# Shaping a helical minibinder against a response regulator

The starting design is a 92-residue minibinder that lays three helices against its target, a response regulator transcription factor from Acetatifactor, possibly a single domain of it.

Target sequence: MGIKVMWEEGHVLAEAGSWKECAEMLLTLQGELEKRFPVPRILILETAAEDMAGDGLEALTGREKEILARVTEGMSNKEIASVLHISERTVKNHLSNIFRKLNVSDRTQAAILALRNV

Starting design: SIKYLNESEKELAKMLINMAKNIFENAEKEMEKYDVKEAKKHFELLKEIYEKHMKKAEKYLEKGEVMAMHYIILILRVLHLIINVILEAQAQ

Folding the sequences together gives this model.
């Protein structure tokens, strides 16, 4: 499969030969864009509270909200642990509580719920 | 306070929106290949989120506001999740 991404007229920005390559391209592009246009993590959660009540999100602790936001950014448990200066075990424990509070069974469902509420 | 995009940033936003639409259209076609109920359910939820954020990105871009770029970044995150749904469906 070939997915061409056009940057300027007649110039191909990127081409992905697989869905995996496309996903890697999107994460790289998102990271570069955030250097210039940082998305406030509060925007993700605050907007959800205003437009569509996220009862589960309101029940999360501040640290749980930080972790969920980074999950939506595509960070691994190791990356979250490094950024927040906590152990991977602690990240996993927070995620278990997040899944219970949001009544979801996995990371993908948690991310969908968080992104739906923005 | 409201921040505004300069002309090159507006052009970048237009290009990113077109890129996002192309990826989404290909993802939609790809999902037609699968008959996995959970994957299709997740895709439909992500499609709704994608459409909501795309409307906001286009609205703010018309105004020339930096918020357009924020919604574009959120769209890229939604597309990344959609691709993960596709990859999981392929593995089944």

Helix 1 runs along the target's Trp19, Leu29 and Phe37, and helix 2 covers its Ile112 and Leu115. Helix 3 reaches both regions, with the binder's Arg77 forming a salt bridge to the target's Glu34. All structures and outcomes here are computed, and none has been checked by experiment.

Each mutant is built on the running best and compared with it. Changed residues always belong to the binder, and the partners they touch belong to the target.

## Asn26Trp/His42Trp/Arg77Gln

Problem: Asn26 rests on Trp19, His42 on Gln109 and Ile112, and Arg77 bonds to Gln30 and Glu34. What do two tryptophans and an uncharged glutamine do here?

Solution: Predicted binding is about the same, so the starting design stays. The tryptophans add Ile3 and Leu113 as partners, while Gln77 touches Gln30 and loses the salt bridge. Gains and losses may cancel, or each may matter little.

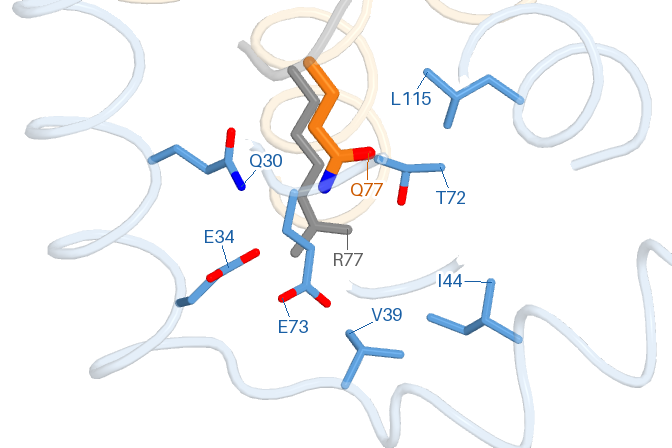
Arg77Gln near the target's Gln30 and Glu34, with the old side chain gray, the new one orange and target residues blue. Only one of the repeated predictions is pictured each time, with dashes for its possible hydrogen bonds; the text counts only contacts that most of the models share.

## Leu16Tyr/Met69Trp/Ile83Trp

Problem: Leu16 touches Leu29 and Leu33, Met69 touches Phe37, and Ile83 sits against Trp19, Cys22 and Ala23. How do aromatic rings fare at these nonpolar sites?

Solution: The mutant is predicted to bind more weakly. Tyr16 trades Leu29 for Trp7, Trp69 adds Leu33, and Trp83 adds Leu26. Helix 1 loses several contacts elsewhere, suggesting that the combined bulk shifts it.

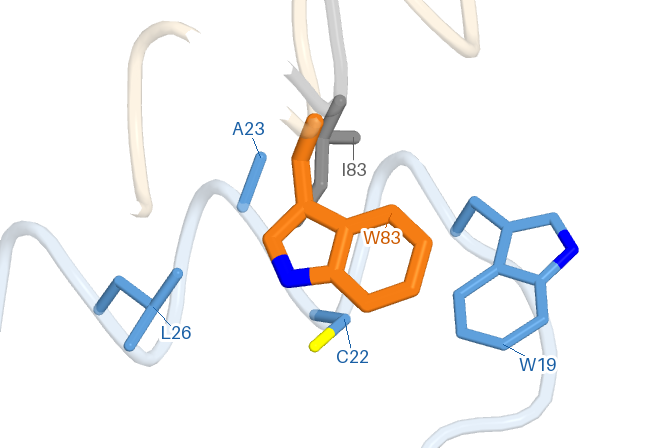
Ile83Trp beside the target's Trp19, Cys22, Ala23 and Leu26.

## His42Asn/Met69Tyr/Leu74Tyr

Problem: His42 lies against Gln109 and Ile112, Met69 against Phe37, and Leu74 against Ile44 and Val118. What follows from a small amide on helix 2 and two tyrosines on helix 3?

Solution: The combination is predicted to stabilize the complex and becomes the running best. Asn42 meets Thr108 and Ile112, Tyr69 spans Leu33 and Phe37, and Tyr74 meets Val39 and Val118. The rings may cover these nonpolar patches better, though no change is tested alone.

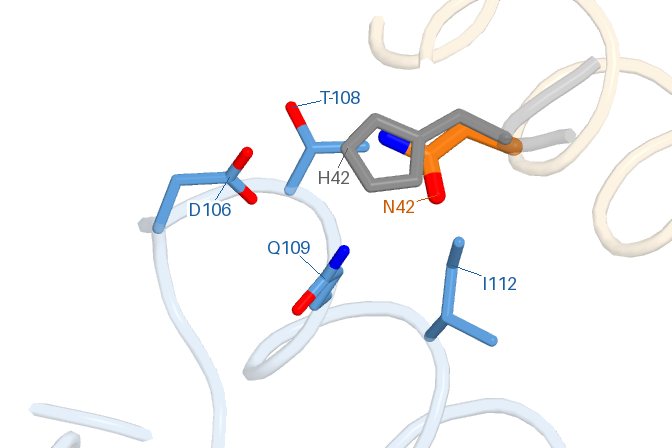
His42Asn near the target's Thr108, Gln109 and Ile112.

## Met19Tyr/Asn42Ser/Tyr69Asp

Problem: Met19 touches Val5, Leu13 and Leu29, Asn42 touches Thr108 and Ile112, and Tyr69 covers Leu33 and Phe37. How does the interface respond to one larger residue and two smaller ones?

Solution: The effect is computed to be unfavorable. Tyr19 reaches only Lys4, Ser42 grazes Ile112, and Asp69 keeps Phe37 but loses Leu33. A carboxylate on a nonpolar patch is one plausible cost.

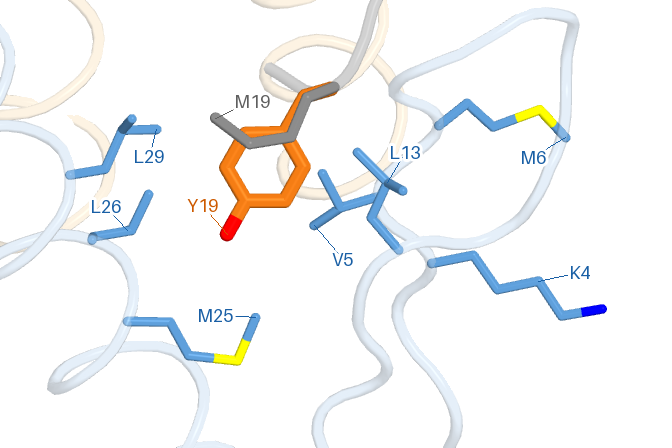
Met19Tyr among the target's Lys4, Val5, Leu13 and Leu29.

## Asn42Thr/Ile49Tyr/Arg77Val

Problem: Asn42 adjoins Thr108 and Ile112, Ile49 contacts Ile112, Leu115 and Arg116, and Arg77 bonds to Gln30 and Glu34. What happens with threonine, tyrosine and valine in their places?

Solution: Weaker binding is predicted. Thr42 keeps only Ile112, Tyr49 leaves Ile112 and hydrogen-bonds to the Arg116 backbone, and Val77 touches only Glu73. The earlier Gln77 mutant holds level without the salt bridge, so the cost more likely lies in leaving Gln30 altogether or in the other changes.

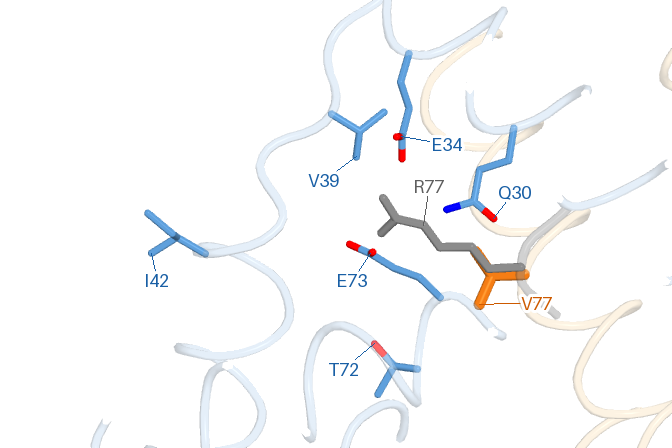
Arg77Val near the target's Gln30, Glu34 and Glu73.

## Glu38Thr/Asn42Pro/Leu45Ile

Problem: Along helix 2, Glu38 hydrogen-bonds to Gln109 near the like-charged Asp106, while Asn42 and Leu45 touch Ile112. What comes of changing all three?

Solution: This set is predicted to destabilize the complex. Thr38 and Pro42 have no lasting partners, and Ile45 only brushes Ile112 and Arg116. Proline lacks the amide hydrogen a helix needs, so it may distort this stretch.

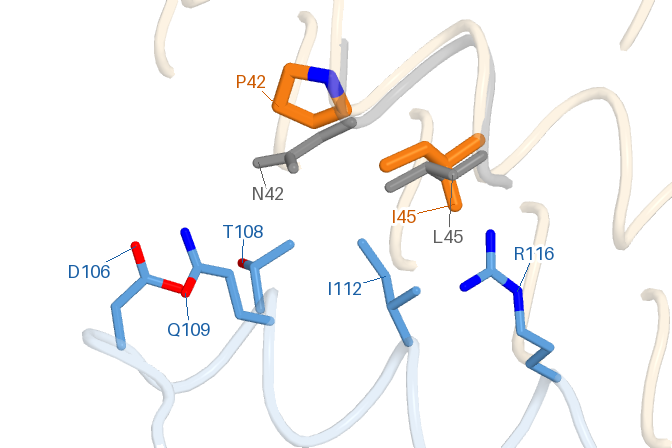
Asn42Pro/Leu45Ile facing the target's Thr108, Gln109, Ile112 and Arg116.

## Glu30Asp/Ile83Thr/Glu88Leu

Problem: Glu30 and Ile83 both lean on Trp19, and Glu88 skims Thr108. Does it matter if the first two shrink and the third turns nonpolar?

Solution: The computed effect is neutral, leaving the running best in place. Asp30 hydrogen-bonds to Trp19, Thr83 keeps Trp19 and Ala23 but loses Cys22, and Leu88 finds no regular partner. Keeping Trp19 covered may be enough.

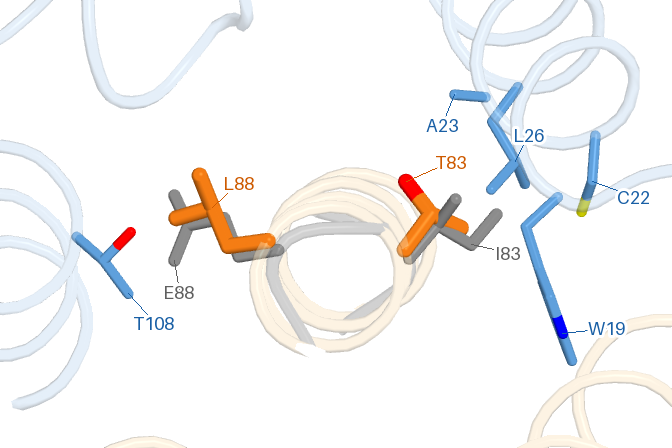
Ile83Thr/Glu88Leu with the target's Trp19, Cys22, Ala23 and Thr108.

## Met19Arg/Asn26Gln/Gln90Glu

Problem: Met19 lies among Val5, Leu13 and Leu29, Asn26 touches Trp19, and Gln90 brushes Met1 and Trp19. What do two new charges and a longer amide bring?

Solution: Predicted binding hardly moves. Arg19 merely grazes Met6, Gln26 stays on Trp19, and Glu90 remains marginal. The methionine's contacts seem dispensable, so their loss alone probably does not explain the Met19Tyr mutant.

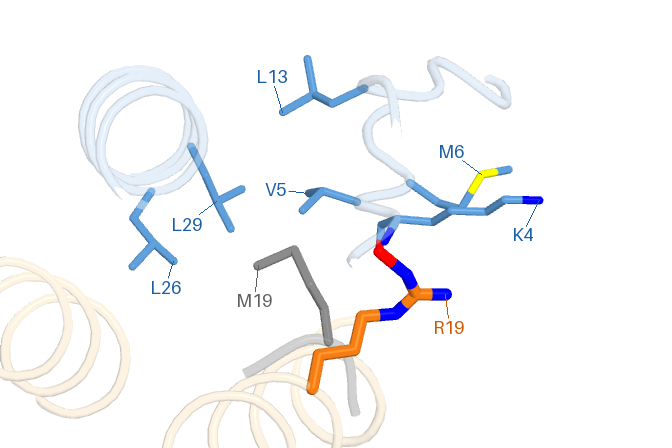
Met19Arg near the target's Val5, Met6, Leu13 and Leu29.

## Glu9Leu/Asn18His/Ile83Leu

Problem: Glu9 pairs with Arg36 and touches Phe37, Asn18 touches Trp7, and Ile83 meets Trp19, Cys22 and Ala23. How do two leucines and a histidine compare?

Solution: The complex is predicted to be about as stable, and nothing carries forward. Leu9 keeps Phe37, His18 bonds to the Met6 backbone, and Leu83 adds Leu26. The lost salt bridge is either minor or offset.

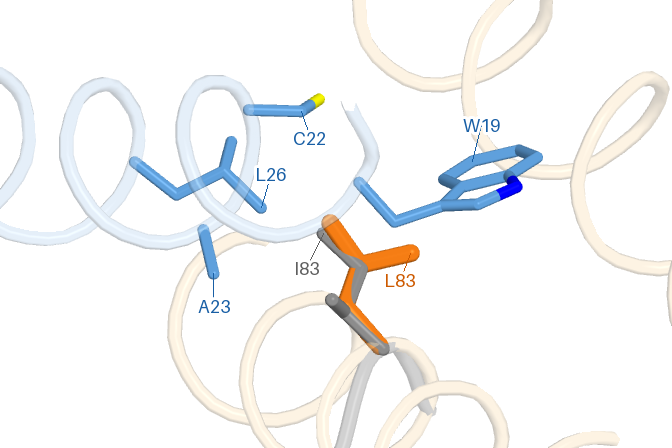
Ile83Leu against the target's Trp19, Cys22, Ala23 and Leu26.

## Ile72Gln/Ile83Leu/Val85Tyr

Problem: Ile72 only grazes Leu33, as Val85 does Thr108. What happens when they change alongside Ile83, next to Trp19?

Solution: These changes are computed to be unfavorable. Leu83 again adds Leu26, Gln72 still grazes Leu33, and Tyr85 has no stable partner. The contacts explain little. Since the previous mutant tolerates Leu83, positions 72 and 85 are the likelier causes, perhaps through the binder's own fold.

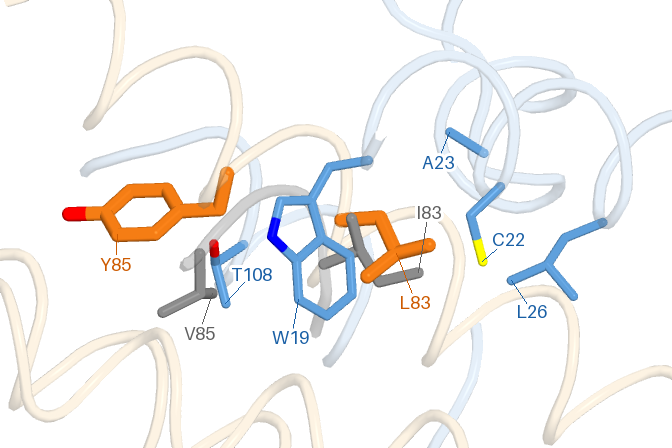
Ile83Leu/Val85Tyr with the target's Trp19, Leu26 and Thr108.

## Asn18Asp/Glu38Asn/Val78Phe

Problem: Asn18 touches Trp7, Glu38 sits near the acidic Asp106, and Val78 just reaches Leu115. What results from moving a negative charge and adding a ring?

Solution: No clear difference in binding is predicted, and the running best stands. Asn38 hydrogen-bonds to Asp106 and Gln109, and Phe78 settles against Leu115, but Asp18 loses Trp7. That loss may offset the gains.

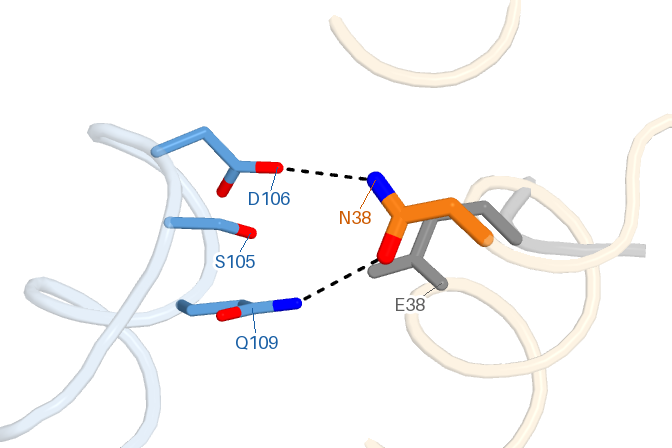
Glu38Asn beside the target's Ser105, Asp106 and Gln109.

## Lys52Gln/Arg77Gln/Leu87Phe

Problem: Lys52 bonds to the backbone of Arg116 and Val118, Arg77 to Gln30 and Glu34, and Leu87 touches Trp19. What is the effect of removing two positive charges and enlarging the leucine?

Solution: Predicted affinity stays level. Gln52 lets go, Gln77 lies against Gln30, Thr72, Glu73 and Leu115, and Phe87 adds Lys20. Again, a long polar side chain at 77 seems adequate without the salt bridge.

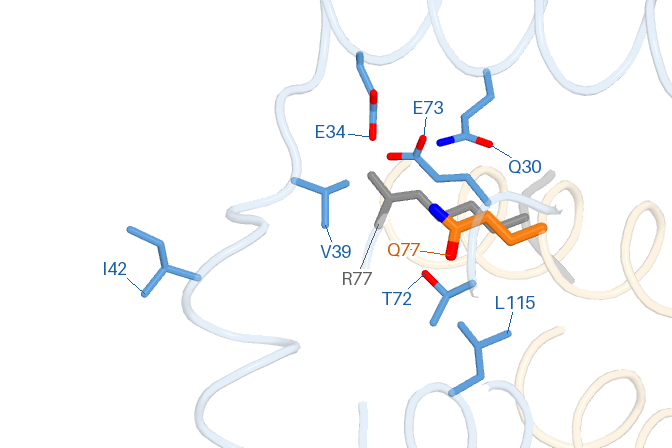
Arg77Gln among the target's Gln30, Glu34, Thr72, Glu73 and Leu115.

## Lys33Met/His53Tyr/Gln90Thr

Problem: Lys33 and Gln90 skim Met1, and His53 rests on Val118. How much do these outlying sites matter?

Solution: The mutant is computed to bind about equally well and is set aside. Tyr53 keeps Val118 and bonds to the Leu115 backbone, while Met33 and Thr90 have no steady partners. One ring apparently substitutes for another at 53.

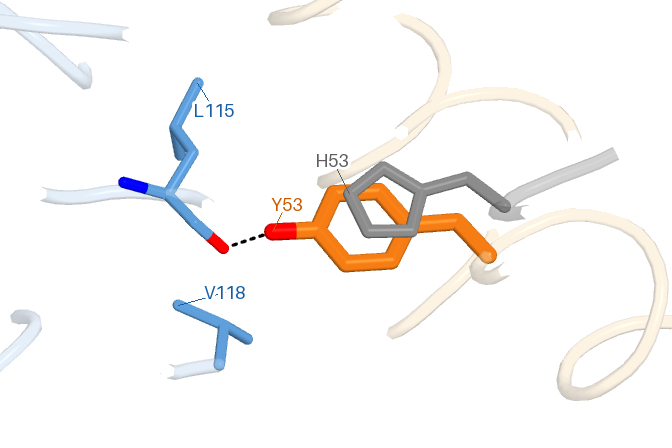
His53Tyr next to the target's Leu115 and Val118.

## Asn26Tyr/Leu46Tyr/His53Glu

Problem: Asn26 touches Trp19, Leu46 touches Ile112, and His53 touches Val118. What do two tyrosines and an acid do?

Solution: Together they are predicted to destabilize the complex. Tyr26 adds Ile3, as the tolerated Trp26 does. Tyr46 spreads over Thr108, Ala111, Ile112 and Leu115, but Glu53 disengages and other helix 2 contacts vanish. Crowding at 46 or the acid at 53 may be responsible.

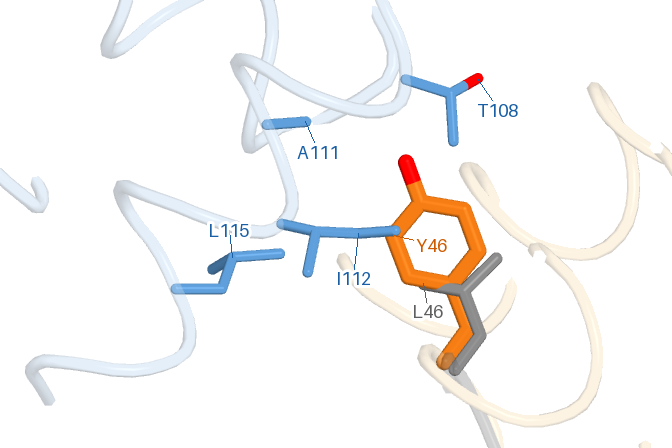
Leu46Tyr against the target's Thr108, Ala111, Ile112 and Leu115.

## Asn18Ala/Asn22Glu/Ile83Val

Problem: Asn18 touches Trp7, Asn22 lies along Val5 and Met6, and Ile83 meets Trp19, Cys22 and Ala23. What follows from trimming two side chains and charging the other?

Solution: The computed outcome is essentially unchanged, as is the running best. Ala18 loses contact, Glu22 shifts to Ile3, and Val83 keeps Trp19 and Ala23. The target's N-terminal segment appears undemanding.

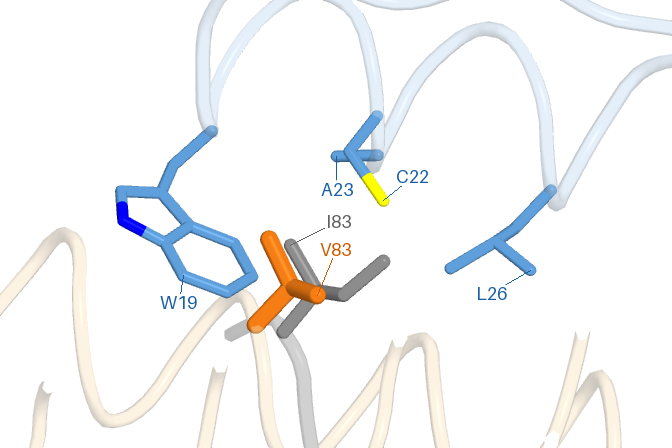
Ile83Val near the target's Trp19, Cys22 and Ala23.

## Glu11Lys/Glu38Lys/Ile49Val

Problem: Glu11 has no regular partner, Glu38 bonds to Gln109 near Asp106, and Ile49 touches Ile112, Leu115 and Arg116. What do two charge reversals and a shorter side chain do?

Solution: This mutant is predicted to bind more tightly and becomes the running best. Lys38 forms a salt bridge with Asp106, Val49 keeps Leu115 and Arg116, and Lys11 stays clear of the target. The binder's Asn42 also gains a hydrogen bond to Gln109. Turning repulsion into attraction is a plausible reason, though the changes are not separated.

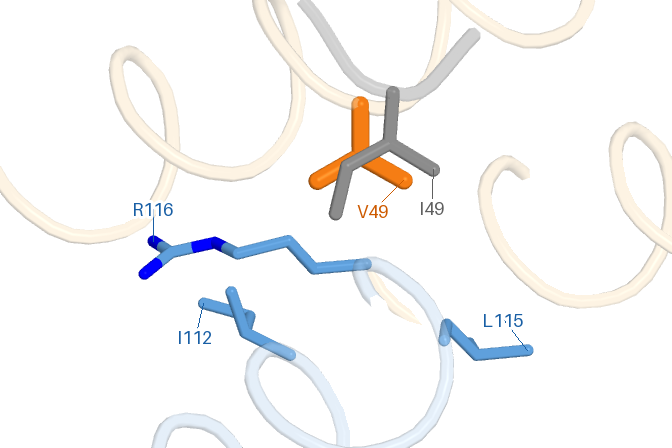
Ile49Val beside the target's Ile112, Leu115 and Arg116.

## The resulting design

The best design overall carries Glu11Lys/Glu38Lys/His42Asn/Ile49Val/Met69Tyr/Leu74Tyr. It is predicted to bind far more tightly than the starting design, through a confidently modelled interface.

Final design: SIKYLNESEKKLAKMLINMAKNIFENAEKEMEKYDVKKAKKNFELLKEVYEKHMKKAEKYLEKGEVMAYHYIIYILRVLHLIINVILEAQAQ

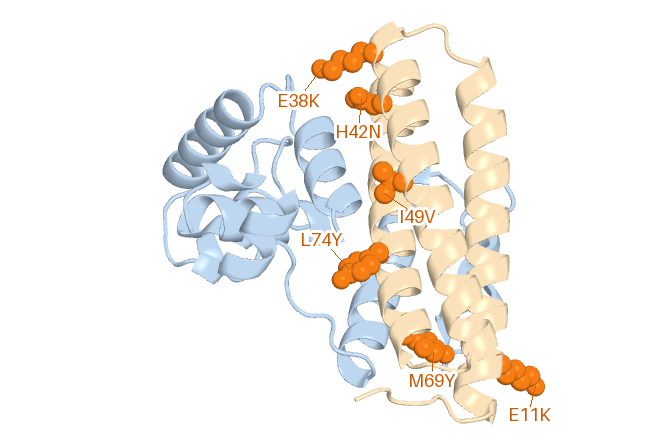
The final complex, with the target pale blue, the binder pale orange and side chains that differ from the start as orange spheres.

## What this target wants

The predictions favor nonpolar coverage of the target's Leu29, Leu33, Phe37 and Val39, supplied by the binder's Leu16, Tyr69, Ile73, Tyr74 and Leu76. On helix 2 they favor modest aliphatic residues at 45, 46 and 49 against the target's Ile112 and Leu115, with Asn42 by its Gln109 and Lys38 opposite its Asp106. Binder position 77 accepts arginine or glutamine, position 53 histidine or tyrosine, and position 83 small or medium side chains against the target's Trp19.

The predictions disfavor mutants with large rings at binder positions 16, 46, 49 or 83, acids at 53 or 69, valine at 77, or serine, threonine or proline at 42. Changing the lightly engaged 72 and 85 together also warrants caution. Because every change comes in a group, these are leanings, and extra contacts alone do not ensure tighter predicted binding.